Interviewer: The target is a bacterial DUF86 domain-containing protein: MIDRELVTRKMVLIAADLSTLEAVARKDRASYLASPTDELVAERLLERMIGRMIDINFHVITEAGQPPPADYYESFIRLSRLGALDHEFATRIAGCAGLRNRIVHEYDEIDPARVHEALQSAVEDIPAYLRRINEYLGQAPG

The starting nanobody, numbered sequentially along its chain, is: DVQLQASGGGSVQAGGSLRLSCVASQNISSHSIFGWYRQVPGSQRERVALILNTVSDYAGSVEGRFTISRDNAKNSIYLQMNNLKPEDSAVYYCRAFPTPPYWGQGTQVTVSS

Modelled complex:
């Protein structure tokens, strides 16, 4: 059974970072690449926000009686099979899991230009993810 | 697009209270996250409070003094501000997610020492 309060609290914390993410995303590529501070902020925000989304995914999947996903990418795809996300959206947002893994584990391989590009998608996809999860919680027993 | 109109600002002495209101131009989904933000000239807009369903989050500088609430029947979000300090002086804005931010003019709060 899904812990609705736990999931809702994680969603509010993801939302708390959105305005800072949006401010960094509004900087053009050249300004972003010239700013080590913006690069660090963006990477930390994405790591934290995507990590919380992955935590939500694992909780929902496990409470549906399924084994844990094999990886973070699959965790988003599994949500589409449960009806929490549509398949096209799940496939699109699942790509952020790979970025988060690189930020956490592969620091020397991070390309700041790719991070800035990911910010452009994230400012639309993360709020959409939050809305879809909240709608799903309204349908599920708990 | 949904437009949110903030009101209820004004001038008050330090230690006073104000209640801000935010009314949407269209019906807002009960699944939206709502927030209050504030900005002083020359600074970035900062988060003050967020609410989703019954769960809220506050900036540390206002925790214990400010309360965010929502009234779905009135399509409104409120910010109750108690024990106001001069550093709370700012233009206050409200926002709903995932709607792209349209900040509008906001409502001015001025706290005198």
């Amino acid at each position: 059974m899904i812990d609705r309060e736990l999931v809702t609290r994680k969603m509010v914390l993801i939302a708390a970072d959105l305005s800072t993410l949006e401010a960094v995303a509004r900087k053009d590529r050249a300004s972003y690449l010239a700013s080590p501070t913006d690069e660090l902020v963006a990477e930390r925000l994405l790591e934290r926000m995507i990590g919380r989304m992955i935590d939500i995914n694992f909780h929902v999947i496990t409470e549906a009686g399924q084994p844990p996903p094999a990886d973070y990418y699959e965790s988003f795809i599994r949500l589409s099979r449960l009806g929490a996300l549509d398949h096209e959206f799940a496939t699109r947002i699942a790509g952020c899991a790979g970025l988060r893994n690189r930020i956490v584990h592969e620091y020397d391989e991070i390309d700041p230009a790719r991070v800035h590009e990911a910010l452009q998608s994230a400012v639309e996809d993360i709020p959409a993810y939050l809305r879809r999860i909240n709608e799903y919680l309204g349908q599920a027993p708990g | 697009d949904v437009q949110l109109q903030a009101s209820g600002g004004g001038s008050v002495q330090a230690g006073g209270s104000l209640r801000l209101s935010c009314v949407a131009s269209q019906n807002i989904s009960s699944h939206s996250i709502f927030g209050w933000y504030r900005q002083v000239p020359g600074s970035q807009r900062e988060r003050v409070a967020l609410i989703l369903n019954t769960v809220s989050d506050y900036a540390g500088s206002v925790e214990g003094r400010f309360t965010i609430s929502r009234d779905n029947a009135k399509n409104s979000i409120y910010l109750q501000m108690n024990n106001l300090k001069p550093e709370d002086s700012a233009v206050y804005y409200c926002r709903a997610f995932p709607t792209p931010p349209y900040w509008g003019q906001g409502t001015q709060v001025t706290v005198s020492s």

Designer: Every structure and outcome here is a prediction, with no binding measurement behind it.

Interviewer: The first trial makes S29T/L52I in the binder. What happens?

Designer: The pair is predicted to be harmless, and the starting design remains the incumbent. Position 29 in CDR1 has no stable contact either way. In CDR2, I52 keeps leucine's contacts with target T8, M11 and V12 but loses target N134, as does the hydrogen bond from binder H31. This patch appears to accept either aliphatic shape.

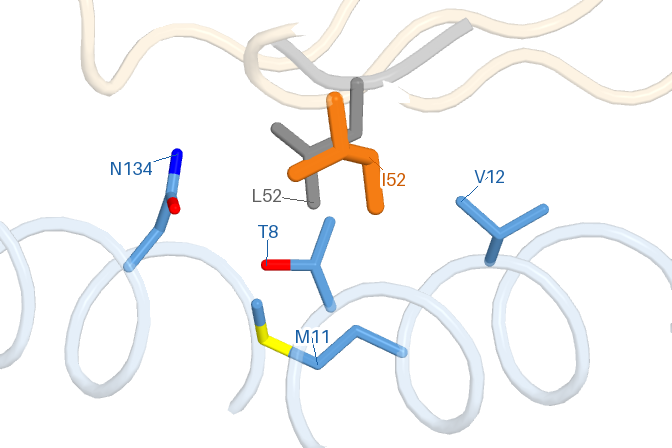
L52I beside target T8, M11, V12 and N134, with the old side chain gray, the new one orange and target residues blue. Only one of the repeated predictions is pictured each time, with dashes for its possible hydrogen bonds; the text counts only contacts that most of the models share.

Interviewer: What about F97T/P98Y/T99S in CDR3?

Designer: The modelled interface improves, and this becomes the incumbent. F97 rests on target L18 and P98 on target P127 and R131, whereas T97 and Y98 only graze the surface. S99 gains a contact with target E124, binder P101 reaches target E22, and binder L50 reaches target V12. Other contacts disappear, including binder I33's with target L130, so the contacts don't clearly explain the gain.

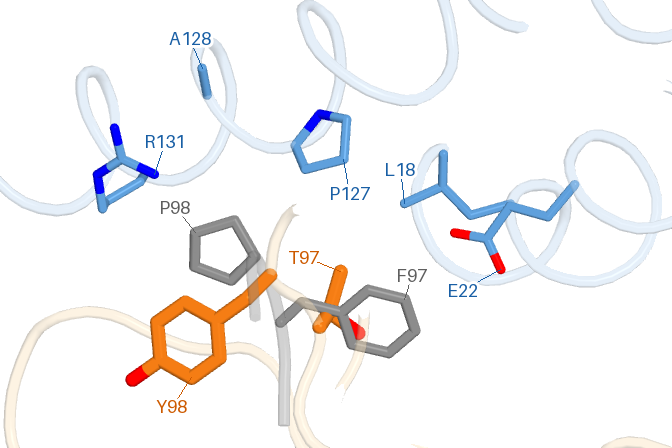
P98Y and F97T near target L18, E22, P127, A128 and R131.

Interviewer: Next is S56G/D57Y in CDR2.

Designer: That is predicted to be very harmful, and the binder can no longer be placed reliably. In the incumbent, the backbone of S56 hydrogen-bonds to target R9 and D57 lies against target V12. Glycine may loosen the loop, or tyrosine may be too bulky.

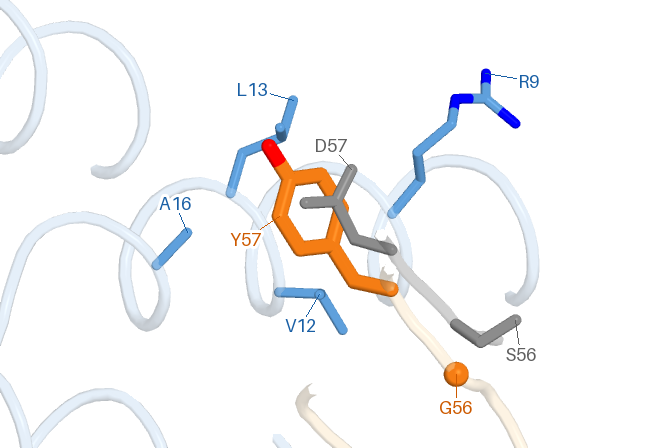
D57Y and S56G with target R9, V12, L13 and A16.

Interviewer: How does S30D/S32N/S99R fare?

Designer: It is inferior by the score. In CDR1, D30 retains serine's backbone hydrogen bond to target N134, and N32 just brushes that residue. R99 trades serine's contact with target E124 for a position near target R131. Repulsion between the two positive charges is a plausible cause.

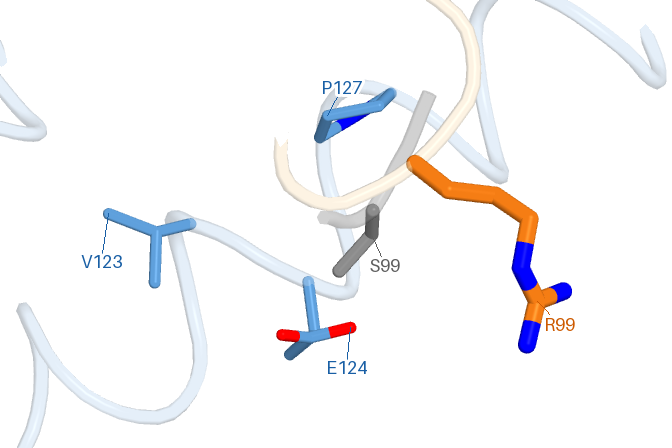
S99R alongside target V123, E124 and P127.

Interviewer: And S30Q/L52F?

Designer: These edits are predicted to weaken binding. F52 keeps leucine's contacts and adds target V12, but Q30 loses the backbone hydrogen bond to target N134. Binder N53 loses its bond to that asparagine too, and binder H31 and S99 leave target E135 and E124. The extra hydrophobic contact apparently cannot offset these losses.

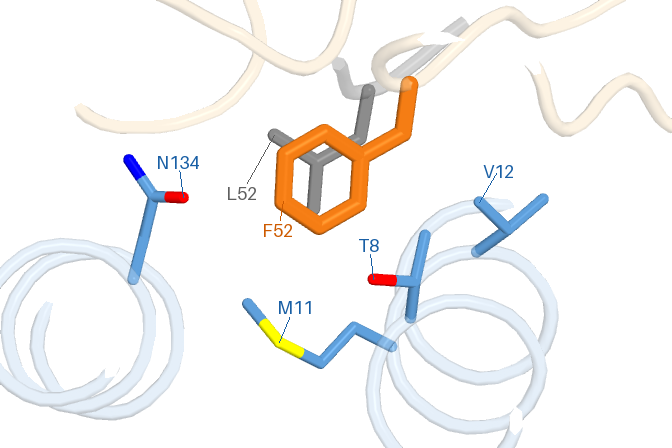
L52F against target T8, M11, V12 and N134.

Interviewer: What comes of I33V/L52W/N53Y?

Designer: The modelled interface deteriorates sharply, leaving no trustworthy pose. The edits shorten the CDR1 side chain touching target A15, put a large ring where L52 meets target T8, M11 and N134, and replace N53, a hydrogen-bond partner of target N134. Crowding by tryptophan is possible, but no edit is isolated.

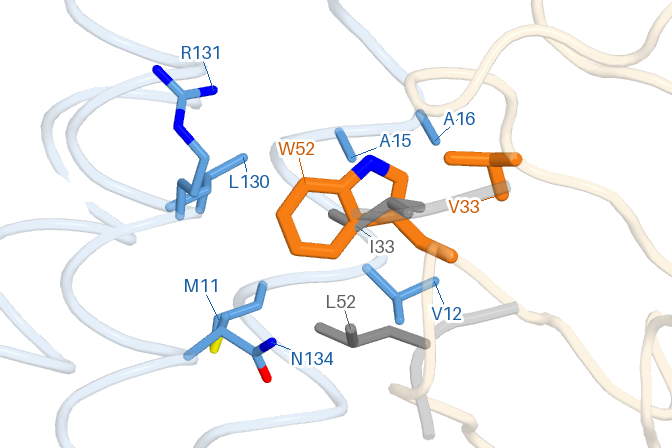
L52W and I33V among target M11, V12, A15, A16, L130, R131 and N134.

Interviewer: Take V55F/D57R, both in CDR2.

Designer: It is far inferior by the score. F55 adds target V12 to valine's contacts with target T8 and R9, while R57 extends past target V12 to L13. Binder N53 loses its hydrogen bond to target N134, though binder R47 gains one to the backbone of target A16. The larger side chains may shift the loop unfavorably, despite touching more of the helix.

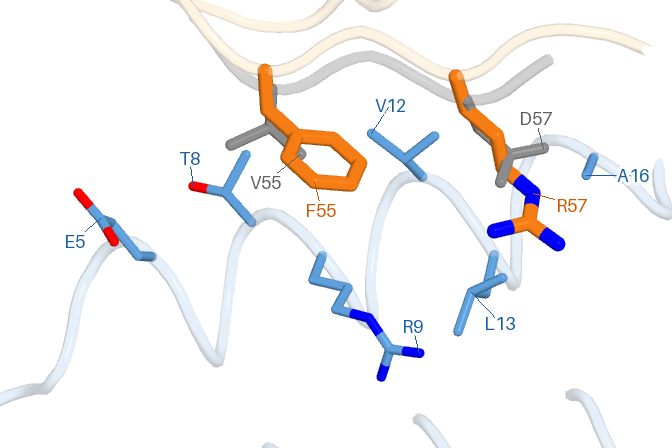
V55F and D57R along target E5, T8, R9, V12, L13 and A16.

Interviewer: What does I33F/L50Q do?

Designer: It is predicted to weaken binding greatly. F33 spreads from target A15 onto M11, V12 and L130. In CDR2, Q50 hydrogen-bonds to the backbone of target A16, but of leucine's nonpolar contacts with target V12, A15 and A16, only A15 remains. Binder S30 also loses its bond to target N134. A polar amide probably suits this hydrophobic patch poorly, and the ring may crowd it.

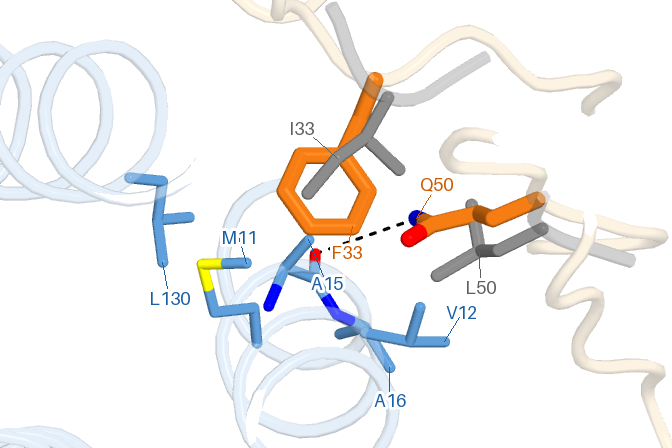
I33F and L50Q facing target M11, V12, A15, A16 and L130.

Interviewer: Now L52Y/S99Y.

Designer: The pair is predicted to be severely harmful, with no dependable binding arrangement. Tyrosines replace the leucine against target T8, M11 and N134 and the small serine against target E124. Either site may lack room for the ring.

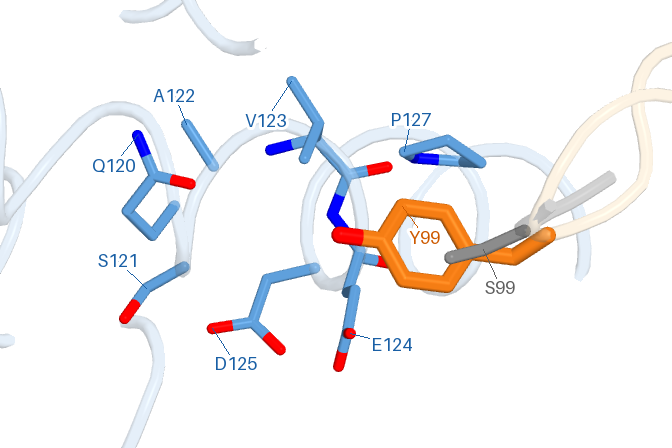
S99Y near target Q120 through D125 and P127, with the variant laid onto the earlier design's pose.

Interviewer: How about N53Y/V55L?

Designer: The modelled interface deteriorates badly. Y53 preserves the hydrogen bond to target N134 and also leans on target T8. L55 adds target V12 to valine's contacts, while binder H31 and S99 lose target E135 and E124. The contacts offer little explanation for so large a drop, though this is another enlargement at position 55.

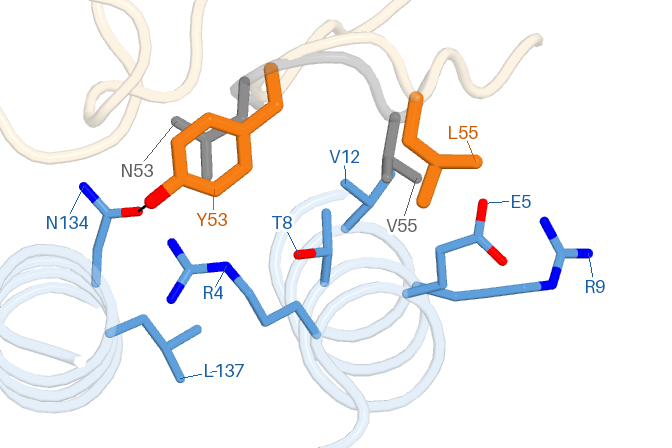
V55L and N53Y with target R4, E5, T8, R9, V12, N134 and L137.

Interviewer: And V55T/S99L/P101H?

Designer: Together they are predicted to be harmless, and the incumbent stays. T55, shaped much like valine, keeps target T8 and exchanges target R9 for V12. L99 loses target E124, but H101 hydrogen-bonds to it, giving up proline's contact with target E22. Binder H31's backbone gains a bond to target N134 as binder N53 loses one. The changes seem to balance.

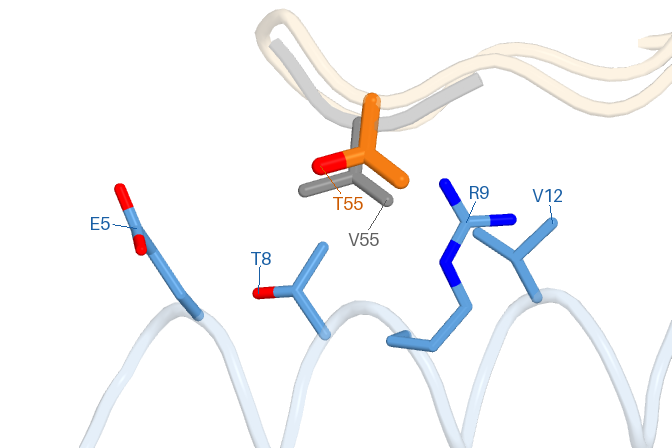
V55T beside target E5, T8, R9 and V12.

Interviewer: What follows from V55P/P101L?

Designer: They are predicted to be strongly harmful, and the binder's placement becomes uncertain. V55 normally touches target T8 and R9, and P101 touches target E22. Adding a proline to CDR2 and removing one from CDR3 could distort either loop.

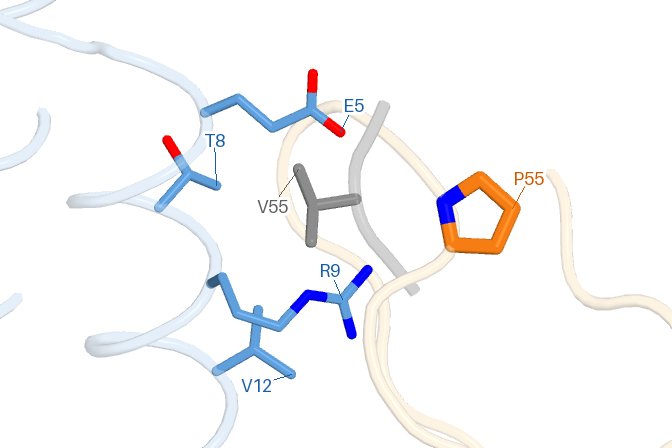
V55P near target E5, T8, R9 and V12, with the variant superimposed on the earlier design's pose.

Interviewer: Next comes H31G/S32N in CDR1.

Designer: This is predicted to strengthen binding, and it becomes the incumbent. H31 lies against target E135, whereas G31 makes a backbone hydrogen bond to target N134. Neither residue at 32 holds a contact. Binder L52 gains target V12 and binder Y98 gains target L130, while binder N53, S99 and P101 loosen their hold. Glycine may let the backbone settle closer, although its effect isn't isolated.

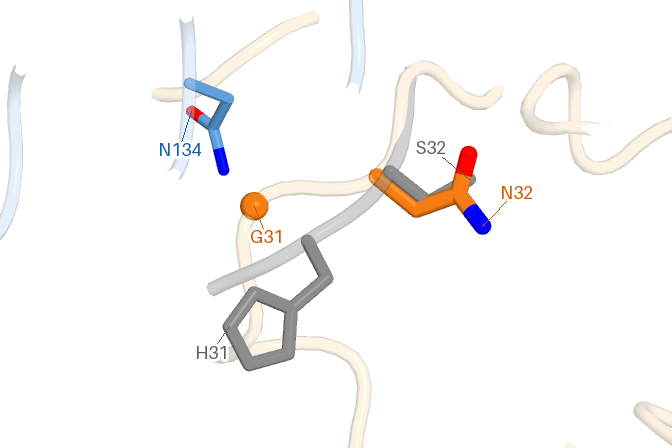
H31G and S32N by target N134, with the old binder laid onto the new pose.

Interviewer: What is the outcome for Y98I/S99R?

Designer: The modelled interface deteriorates. Y98 now spans target L130, R131 and N134, and isoleucine retains only R131. Where S99 skims target E124, P127 and A128, R99 again sits near the positive target R131. Lost aromatic coverage and repulsion could both contribute.

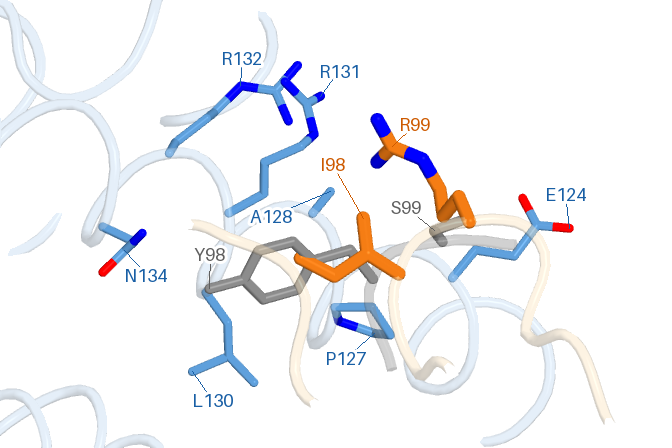
Y98I and S99R with target E124, P127, A128, L130, R131, R132 and N134.

Interviewer: And L52D/S99R?

Designer: That is far inferior by the score, and no convincing pose emerges. Aspartate puts a charge where leucine covers target T8, M11 and V12, and burying a carboxylate there is likely costly. R99 may add its own penalty.

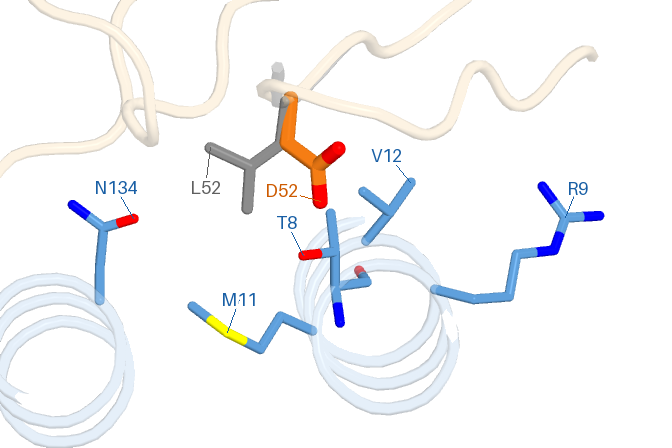
L52D by target T8, R9, M11, V12 and N134, with the variant overlaid on the earlier design's pose.

Interviewer: What about N53Y/D57N?

Designer: The pair is predicted to be helpful and is carried forward as the incumbent. N53 only grazes target T8, while Y53 hydrogen-bonds to target N134. N57 keeps aspartate's contact with target V12, and a neutral amide may sit more comfortably against that nonpolar residue. N53Y also appears in two poor variants, so any benefit from it probably depends on the accompanying residues.

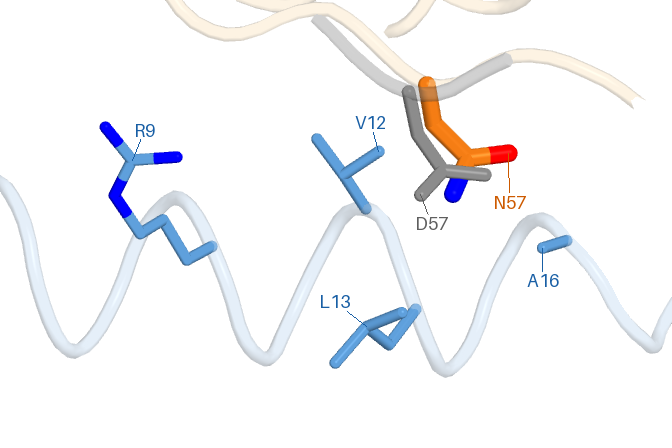
D57N next to target R9, V12, L13 and A16.

Interviewer: How does I33F/L52I/Y98A turn out?

Designer: It is predicted to weaken binding substantially. F33 keeps target M11 and reaches L130 and N134, but leaves A15. I52 matches leucine's contacts, while A98 gives up tyrosine's broad coverage and scarcely reaches target R131. Binder L50 also loses target V12. Since L52I is tolerated in the first trial, positions 33 and 98 are the likelier causes.

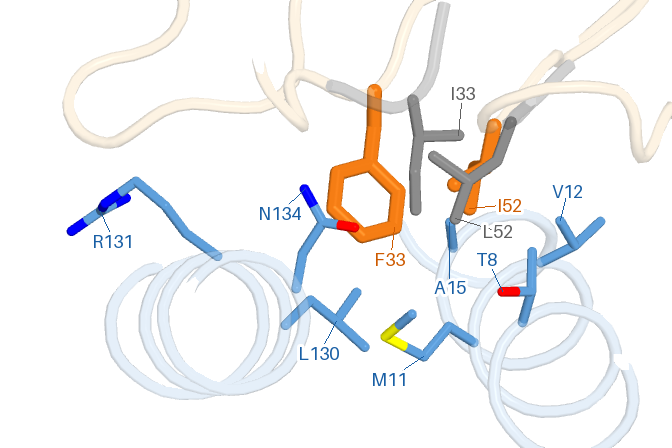
L52I and I33F among target T8, M11, V12, A15, L130, R131 and N134.

Interviewer: Which design is best overall?

Designer: The one combining F97T/P98Y/T99S, H31G/S32N and N53Y/D57N. It is far superior to the start by the score, and its interface is predicted with confidence. Its sequence is: DVQLQASGGGSVQAGGSLRLSCVASQNISSGNIFGWYRQVPGSQRERVALILYTVSNYAGSVEGRFTISRDNAKNSIYLQMNNLKPEDSAVYYCRATYSPPYWGQGTQVTVSS

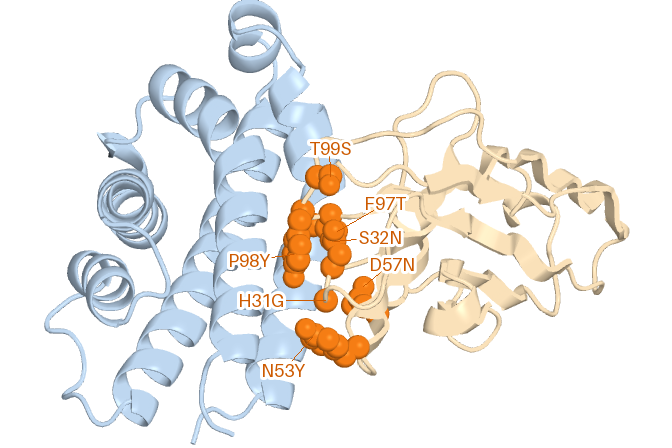
The final complex, with the target pale blue, the binder pale orange and side chains that differ from the start as orange spheres.

Interviewer: So what does this target want from a binder?

Designer: The predictions favor medium-sized aliphatic side chains against the helix bearing target T8, M11, V12, A15 and A16. Binder I33, L50, L52 and V55 supply them, with neutral N57 alongside. Isoleucine at 52 and threonine at 55 appear tolerable.

On the other helix, they favor binder Y98 across target L130, R131 and N134, with hydrogen bonds to that asparagine from binder Y53 and the backbone of binder S30, which precedes a flexible G31. Binder R95 keeps a salt bridge to target E22, and framework residues Y37, Q44 and R47 meet target S19, A23 and A16, though none of those binder positions is varied.

The predictions disfavor designs with aromatic rings at binder 33 or 52, bulky residues at 55 or 57, proline at 55, glutamine at 50, aspartate at 52, smaller residues in place of Y98, or arginine at 99 near target R131. Because all edits come in combinations, these preferences are inferred, and extra contacts alone do not reliably improve the modelled interface.